# Substitutions in a minibinder against an ArnR1-like winged helix-turn-helix protein

The target was an ArnR1-like winged helix-turn-helix domain-containing protein from a Candidatus Bathyarchaeota archaeon.

Target sequence, possibly one domain of the protein: MLSSKGKFSFQQRSRIDIIACILENSKGGSRKTKIIYKCNLSFSQFNLYRNYLAENGLLNVLELNDGAEIFEITDKGREFLKDYKRVKDALNEKRI

Its site was mostly helical, with aromatic and aliphatic side chains lying among charged ones. A 63-residue minibinder, made of two helices joined by a loop, was modelled against it.

Starting binder sequence: MSFRELVELLRQLLERMREILRENAGRSGPQDRELHREIAEQFEEELEELERQQEEEEEEEEQ

Predicted starting complex, target first:
């Protein structure tokens, strides 16, 4: 049931907000546990979003020799994050 | 920036974000398809809410 009180519902932690958080915290490469902690995710949530983002070309998954994974935003991911930030900035200006 | 200009900017950005995420939807597995559908629905809901707010503002401007 959608709240009738929510205007521009990007103010709630949505799936799009989770995507943006993962992308923001994957700049310069990050390990799974750092992103999970920074974005307040469970391991299963991260795996779901990581697979989605990688398949859509927003996130690179780099495998190290010891099997550890490094997650890094792509150029397409940066484009998405740029648009996301512009939306949030524009919404914040209206709220004043 | 006027309210009409703000709404148009938000619409363009949301549409572009949706398009970026739509590109590979047909290649996803069953669980990823569900997430993709849910995300697409969220964009649609945001765009519909934006239209409602634009209609409300236009009604106020006419008075």
């Amino acid at each position: 049931m959608l709240s009738s009180k929510g205007k521009f519902s990007f103010q709630q932690r949505s799936r799009i907000d989770i995507i943006a958080c993962i992308l923001e915290n994957s700049k310069g490469g990050s390990r799974k546990t750092k992103i999970i902690y920074k974005c307040n995710l469970s391991f299963s949530q991260f795996n779901l979003y990581r697979n989605y983002l990688a398949e859509n070309g927003l996130l690179n998954v780099l495998e190290l020799n010891d099997g550890a994974e490094i997650f890094e935003i792509t150029d397409k991911g940066r484009e998405f994050l740029k648009d996301y930030k512009r939306v949030k900035d524009a919404l914040n200006e209206k709220r004043i | 920036m006027s309210f009409r200009e703000l709404v148009e900017l938000l619409r363009q950005l949301l549409e572009r974000m949706r398009e970026i995420l739509r590109e590979n939807a047909g290649r996803s597995g069953p669980q990823d398809r569900e997430l993709h559908r849910e995300i697409a629905e969220q964009f649609e809901e945001e765009l519909e809410e934006l239209e409602r707010q634009q209609e409300e503002e236009e009604e106020e401007e006419e008075q």

Initially, binder helix 1 lay along target Phe80, Asp83 and Val87, while helix 2 crossed target Arg15, Ile16 and Tyr52. Each design altered the parent sequence, meaning the best binder up to that point. All structures and effects on binding were predicted by a model, so they are plausible estimates and not measurements.

## S28I

Ser28, in the binder's loop, formed a hydrogen bond with target Glu55. With isoleucine there, the design greatly underperformed the parent sequence in silico and could not be placed reliably on the target. Isoleucine has no hydroxyl, so loss of that bond may have contributed.

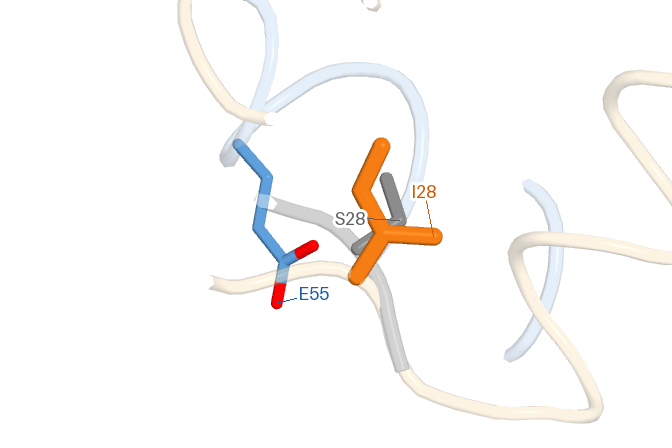
S28I beside target Glu55, with the old side chain gray, the new one orange and the target residue blue. The close-ups each come from a single predicted structure, whose polar contacts are dashed; the text follows the consensus of the predictions, so the two can differ.

## E49Q

Glu49 in binder helix 2 only grazed target Lys7. The predicted effect of glutamine was negative, and the binding mode became uncertain. Removing the charge may have weakened an attraction to the lysine, although so marginal a contact explained little.

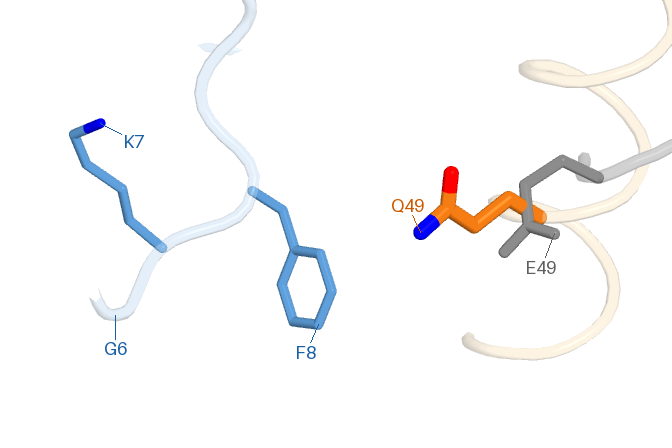
E49Q with target Gly6, Lys7 and Phe8.

## L13M

Leu13 in binder helix 1 rested against target Asp83, Arg86 and Val87. Methionine was strongly disfavored by the calculation, which found no dependable complex. Both residues are hydrophobic, so this position probably depended on leucine's compact, branched shape.

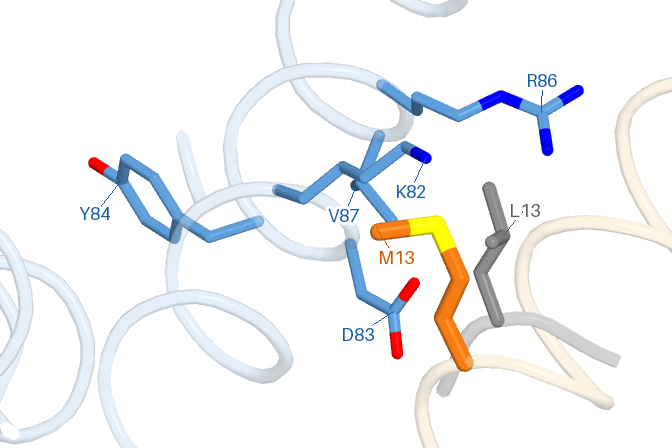
L13M laid onto the parent's pose, with target Asp83, Arg86 and Val87.

## Q42N

Gln42 in binder helix 2 hydrogen-bonded to target Ser14 and the backbone of target Arg15, and touched target Ile16. Asparagine made the design much less likely to bind, by the model, and left its placement unresolved. One methylene shorter, the side chain may have been unable to bring its amide to those partners.

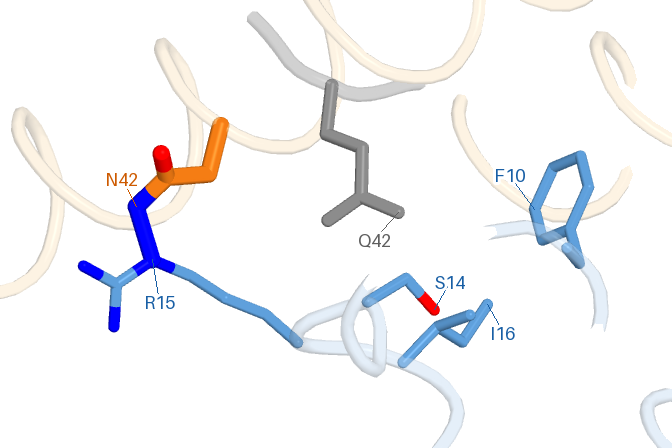
Q42N with target Phe10, Ser14, Arg15 and Ile16.

## R16F, D32E and F43V

Binder Arg16, in helix 1, formed a salt bridge with target Asp83 but lay near positive target Arg86. In binder helix 2, Asp32 sat near the like charge of target Glu55, and Phe43 contacted target Ile16. The three substitutions had a large negative predicted effect, and no reliable arrangement emerged. They removed a salt-bridging group, kept an acid near an acid and shrank a hydrophobic side chain, but their contributions could not be separated.

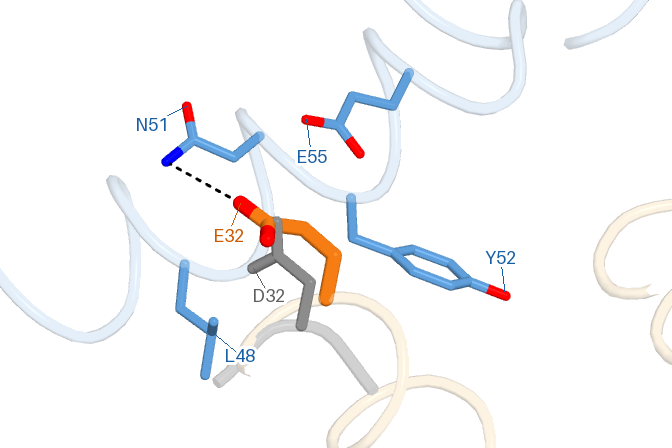
D32E with target Leu48, Asn51, Tyr52 and Glu55.

## I39T and L50Y

In binder helix 2, Ile39 nestled among target Arg15, Ile19 and Tyr52, while Leu50 met target Phe8. The double substitution underperformed badly in silico, giving no trustworthy contacts. Threonine may have been too small and polar for its patch, or tyrosine too bulky for its own.

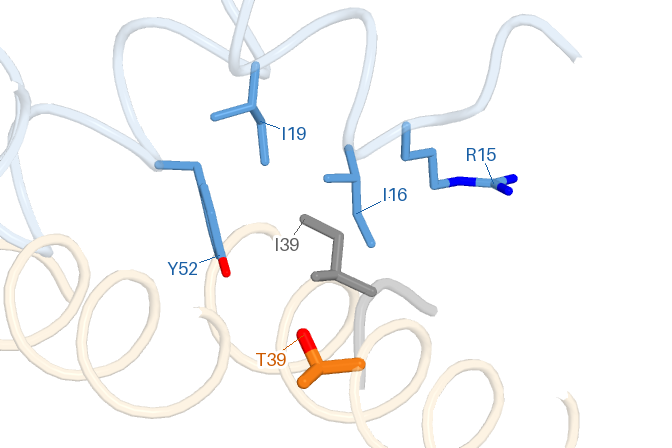
I39T laid onto the parent's pose, with target Arg15, Ile16, Ile19 and Tyr52.

## L14I, R22H and H36F

In binder helix 1, Leu14 contacted target Phe10 and Arg22 brushed target Asn56. His36, in binder helix 2, leaned on target Tyr52. The calculation strongly disfavored replacing the three together. Without a credible model of the complex, the loss could not be traced to any one substitution.

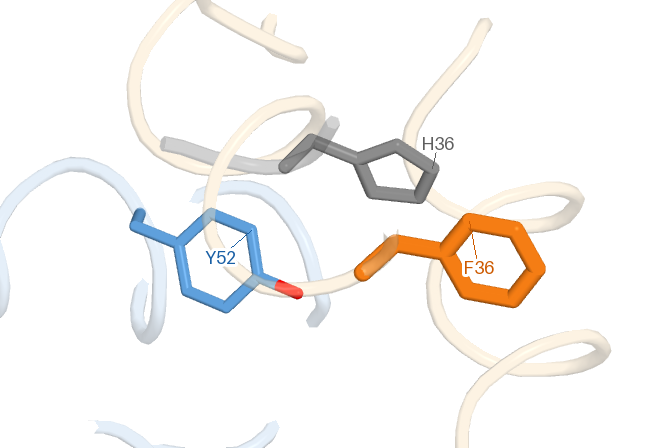
H36F laid onto the parent's pose, beside target Tyr52.

## F3E and Q53K

Phe3, early in binder helix 1, lay against target Lys94, and Gln53, late in binder helix 2, against target Lys7 and Phe8. By the model, this design was far less likely to bind, and its orientation was uncertain. Losing the aromatic ring or putting a positive charge near target Lys7 could each have contributed.

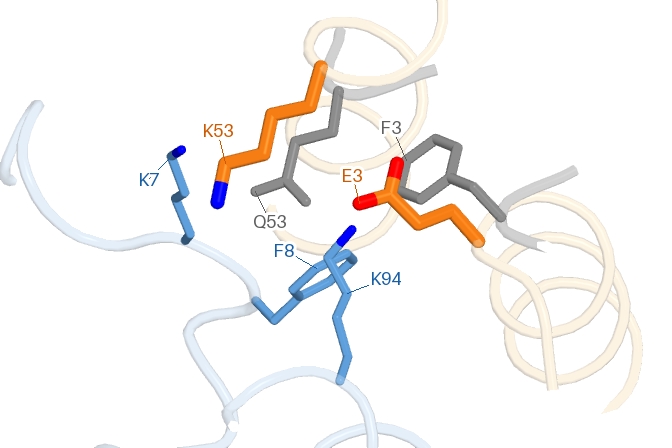
F3E and Q53K laid onto the parent's pose, with target Lys7, Phe8 and Lys94.

## E46R

Glu46 in binder helix 2 contacted target Phe10. The predicted effect of arginine was strongly negative, with no well-defined binding mode. A longer, positive side chain may have suited this part of the target poorly, given the nearby target Lys7.

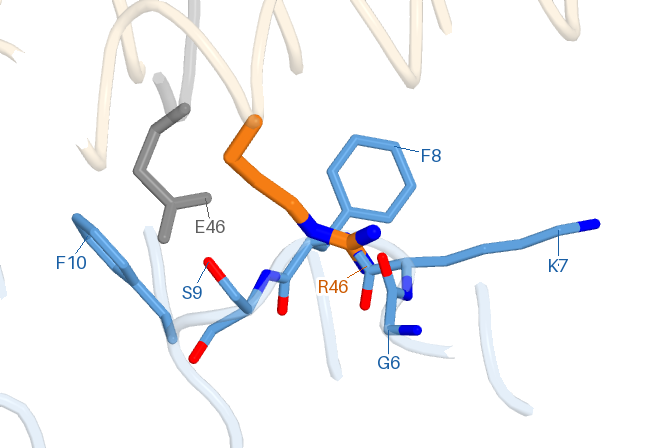
E46R laid onto the parent's pose, with target Gly6 through Phe10.

## R22A and H36N

Binder Arg22 made only glancing contact with target Asn56, and binder His36 rested on target Tyr52. With alanine and asparagine in their places, the design performed about as well as the parent sequence in silico and was not carried forward. Binder Ala22 had no consistent partner, Asn36 both touched and hydrogen-bonded to target Tyr52, and binder Asn24 gained contact with target Asn56. Asparagine could apparently stand in for histidine in this combination.

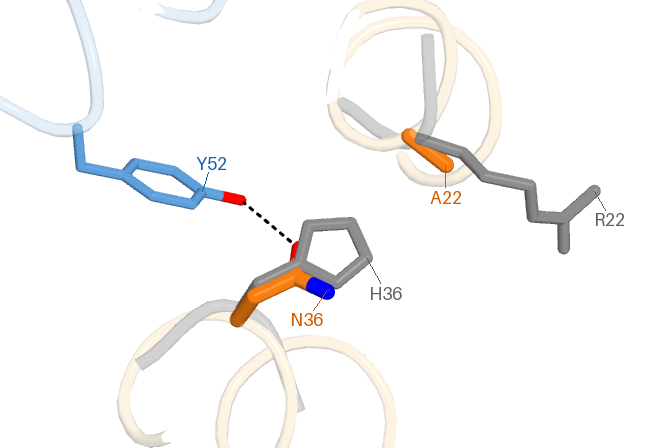
H36N and R22A, with target Tyr52.

## F3K

Binder Phe3, which lay on target Lys94, was next replaced by lysine alone. This was heavily disfavored by the calculation, and the binder had no convincing placement. A ring can lie along a lysine's hydrocarbon stem, and losing that flat surface may explain why designs with either charge at position 3 fared poorly.

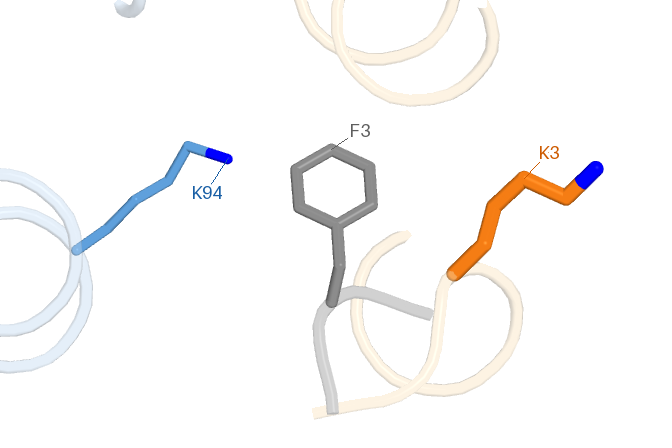
F3K laid onto the parent's pose, beside target Lys94.

## D32T

Asp32 in binder helix 2 held its negative charge close to target Glu55. The threonine design outperformed the starting binder in silico and became the parent sequence.

Binder Thr32 hydrogen-bonded to target Glu55 and packed against it and target Tyr52. Threonine probably turned a repulsion into an attraction, which the glutamate tried earlier would not have done. The binder also shifted: its Met1, Leu6 and Leu9 gained contacts with target Ala90, Leu91 and Arg86, respectively. Meanwhile, binder Leu10 drew back from target Val87 and Leu91, and binder Leu13 from target Arg86.

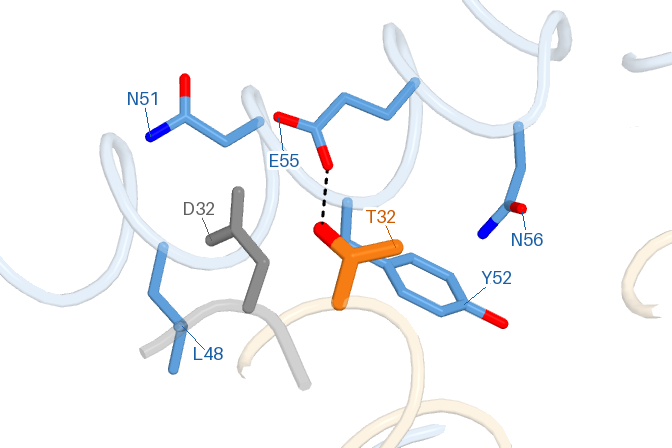
D32T with target Tyr52, Glu55 and their neighbors.

## L6I, L10F and R16N

In helix 1 of the new parent sequence, Leu6 contacted target Ala90 and Leu91, and Leu10 grazed target Val87. Binder Arg16 lay on target Phe80 and formed salt bridges with target Glu79 and Asp83. Together the substitutions had a strongly negative predicted effect. Binder Ile6 kept its partners and Phe10 packed against target Val87, but Asn16 scarcely reached target Asp83. Lost contacts at position 16 were a plausible cause, as were hydrogen bonds lost elsewhere to target Glu55 and Asn56.

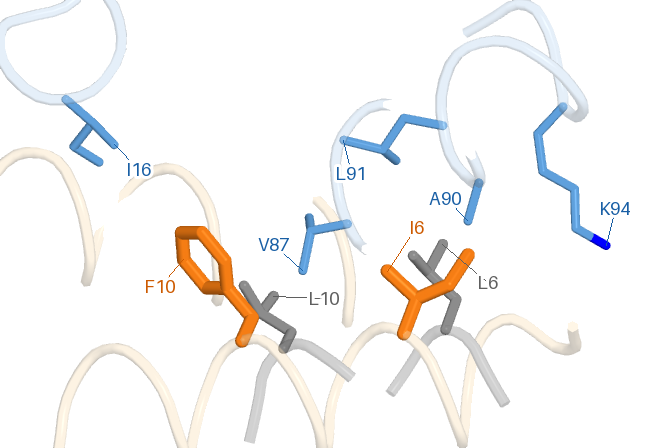
L6I and L10F with target Val87, Ala90 and Leu91.

## F3Y, R16M and E46P

Binder Phe3 rested on target Lys94, binder Arg16 spanned target Glu79, Phe80 and Asp83, and binder Glu46 now just reached target Leu91. The calculation strongly favored this design, and all three substitutions entered the parent sequence.

Binder Tyr3 kept the ring against the lysine, Met16 kept arginine's packing without its salt bridges, and Pro46 settled against target Leu91. Binder Leu9 and Leu10 gained contact with target Val87, and the backbone of binder Met1 hydrogen-bonded to target Lys94. Better nonpolar packing may have outweighed the lost salt bridges and proline's usual cost in a helix, but no substitution could be credited alone.

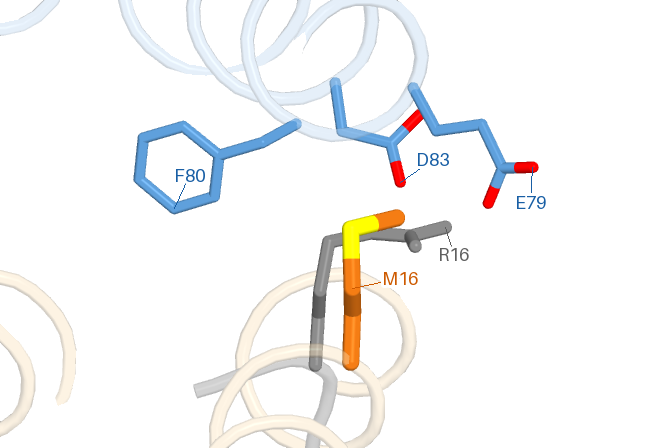
R16M with target Glu79, Phe80 and Asp83.

## Q31G

Gln31, early in binder helix 2, packed against target Leu48. The glycine design greatly underperformed in silico. That contact nearly vanished, and binder Met16 and Asn24 lost some packing, although other contacts formed. Glycine probably both removed useful surface and loosened the helix.

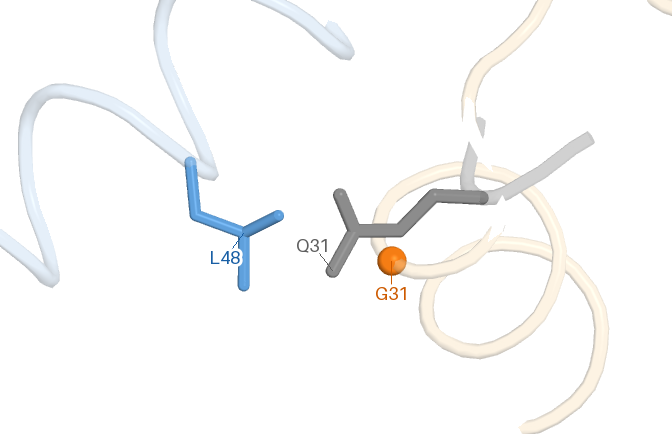
Q31G beside target Leu48.

## L6I, Q31F and L35Y

Binder Leu6 touched target Ala90, binder Gln31 touched target Leu48, and binder Leu35, in helix 2, sat among target Arg15, Leu48, Tyr49 and Tyr52. The model judged the substituted design much less likely to bind and could not position it with confidence. Two aromatic rings one turn apart may have crowded the surface around target Leu48, though L6I could also have contributed.

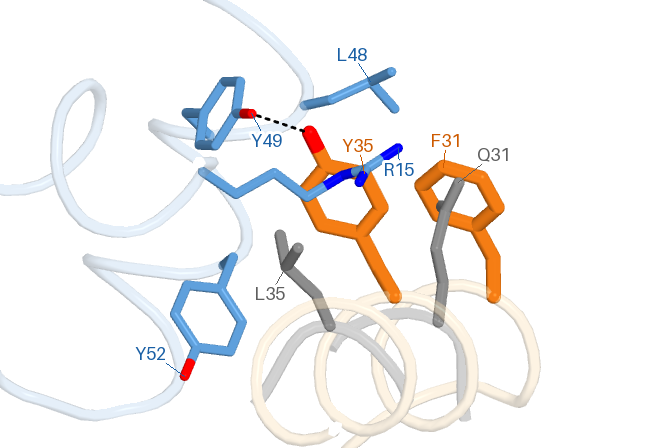
L35Y and Q31F with target Arg15, Leu48, Tyr49 and Tyr52.

## M16I and P46E

Binder Met16 covered target Glu79, Phe80 and Asp83, and binder Pro46 contacted target Leu91. Introducing isoleucine and restoring glutamate had a large negative predicted effect. Binder Ile16 only skimmed target Asp83, and binder Leu13 and Phe43 lost contact with target Val87. A new salt bridge from binder Glu46 to target Arg95 apparently did not compensate. As with asparagine, position 16 may have lacked reach, but the two substitutions were not tested separately.

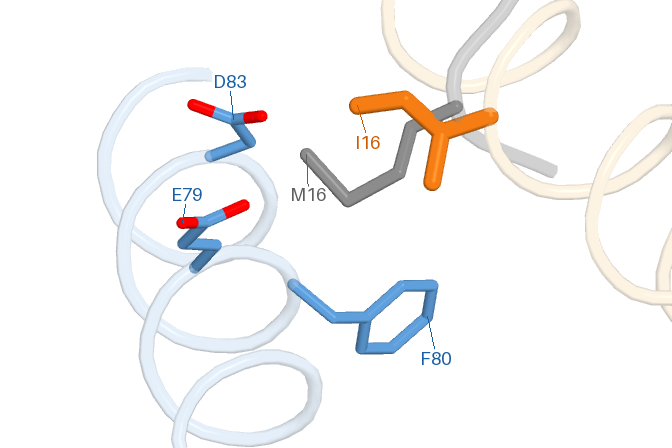
M16I with target Glu79, Phe80 and Asp83.

## R27G and S28N

In the parent's loop, Arg27 and Ser28 now touched target Glu55 only lightly. Replacing both was strongly disfavored by the calculation. The new residues also made only faint contacts, while backbone-mediated hydrogen bonds from binder Gly29 to target Glu55 and from binder Gln42 to target Gln12 disappeared. The loop's shape may therefore have mattered more than its side-chain contacts.

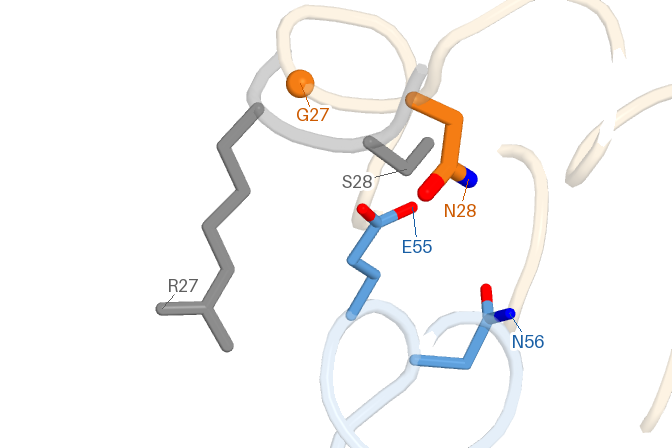
R27G and S28N with target Glu55 and Asn56.

## E44D and E45A

Neither Glu44 nor Glu45, in binder helix 2, had a lasting contact with the target. The predicted effect of this pair was positive, and both substitutions were kept. The new residues likewise had no regular partner. Elsewhere, binder Arg27 gained a hydrogen bond to the backbone of target Ala54 and binder Leu50 met target Leu91, while binder Leu10 and Gln42 lost contacts. These changes did not clearly explain the gain.

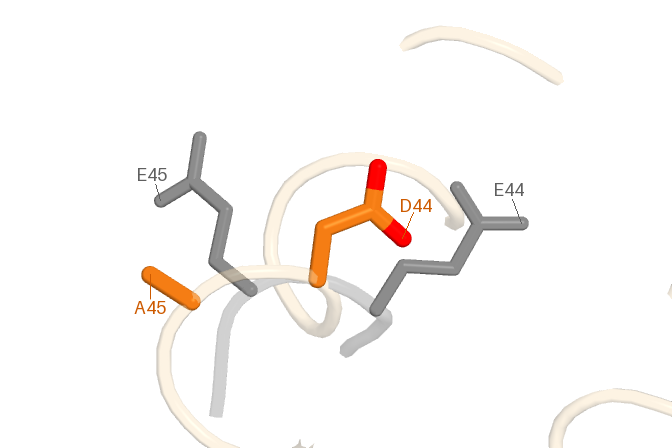
E44D and E45A, with no target residue close enough to be drawn.

## The resulting sequence

The best design carried F3Y, R16M, D32T, E44D, E45A and E46P. It far outperformed the starting binder in silico, and its interface was predicted with confidence.

Final binder sequence: MSYRELVELLRQLLEMMREILRENAGRSGPQTRELHREIAEQFDAPLEELERQQEEEEEEEEQ

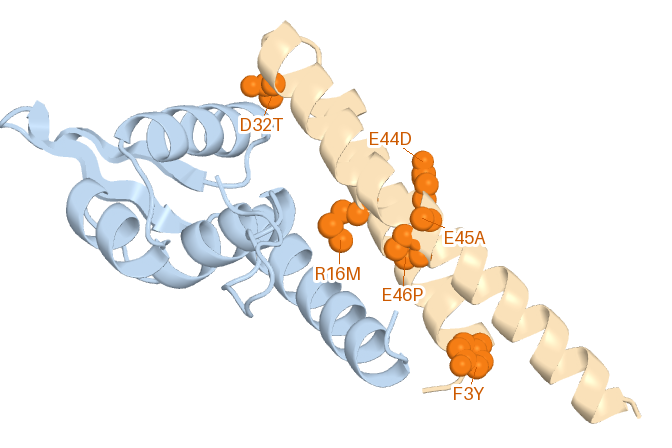
The final complex, with the target pale blue, the binder pale orange and side chains that differ from the start as orange spheres.

## What the target wants from a binder

Along binder helix 1, the predictions favored a largely nonpolar face: an aromatic ring at position 3 against target Lys94, leucine at 13 against target Phe80, Tyr84 and Val87, and a long, flexible side chain such as methionine at 16. In binder helix 2, they favored neutral, hydrogen-bonding threonine at 32 beside target Glu55, the only gain isolated by a single substitution. The best model also kept aliphatic binder Leu35 and Ile39 and polar His36 around target Tyr52, paired binder Glu38 with target Arg15, and set binder Pro46 and Leu50 against target Leu91.

In the binder, the predictions disfavored charge at position 3, methionine at 13, isoleucine at 28, glycine at 31, a shorter amide at 42, arginine at 46 and glutamine at 49. Less certainly, because the evidence came from combined substitutions, they argued against short side chains at 16, bulky rings at 31 and 35, a small polar residue at 39, and reshaping the loop.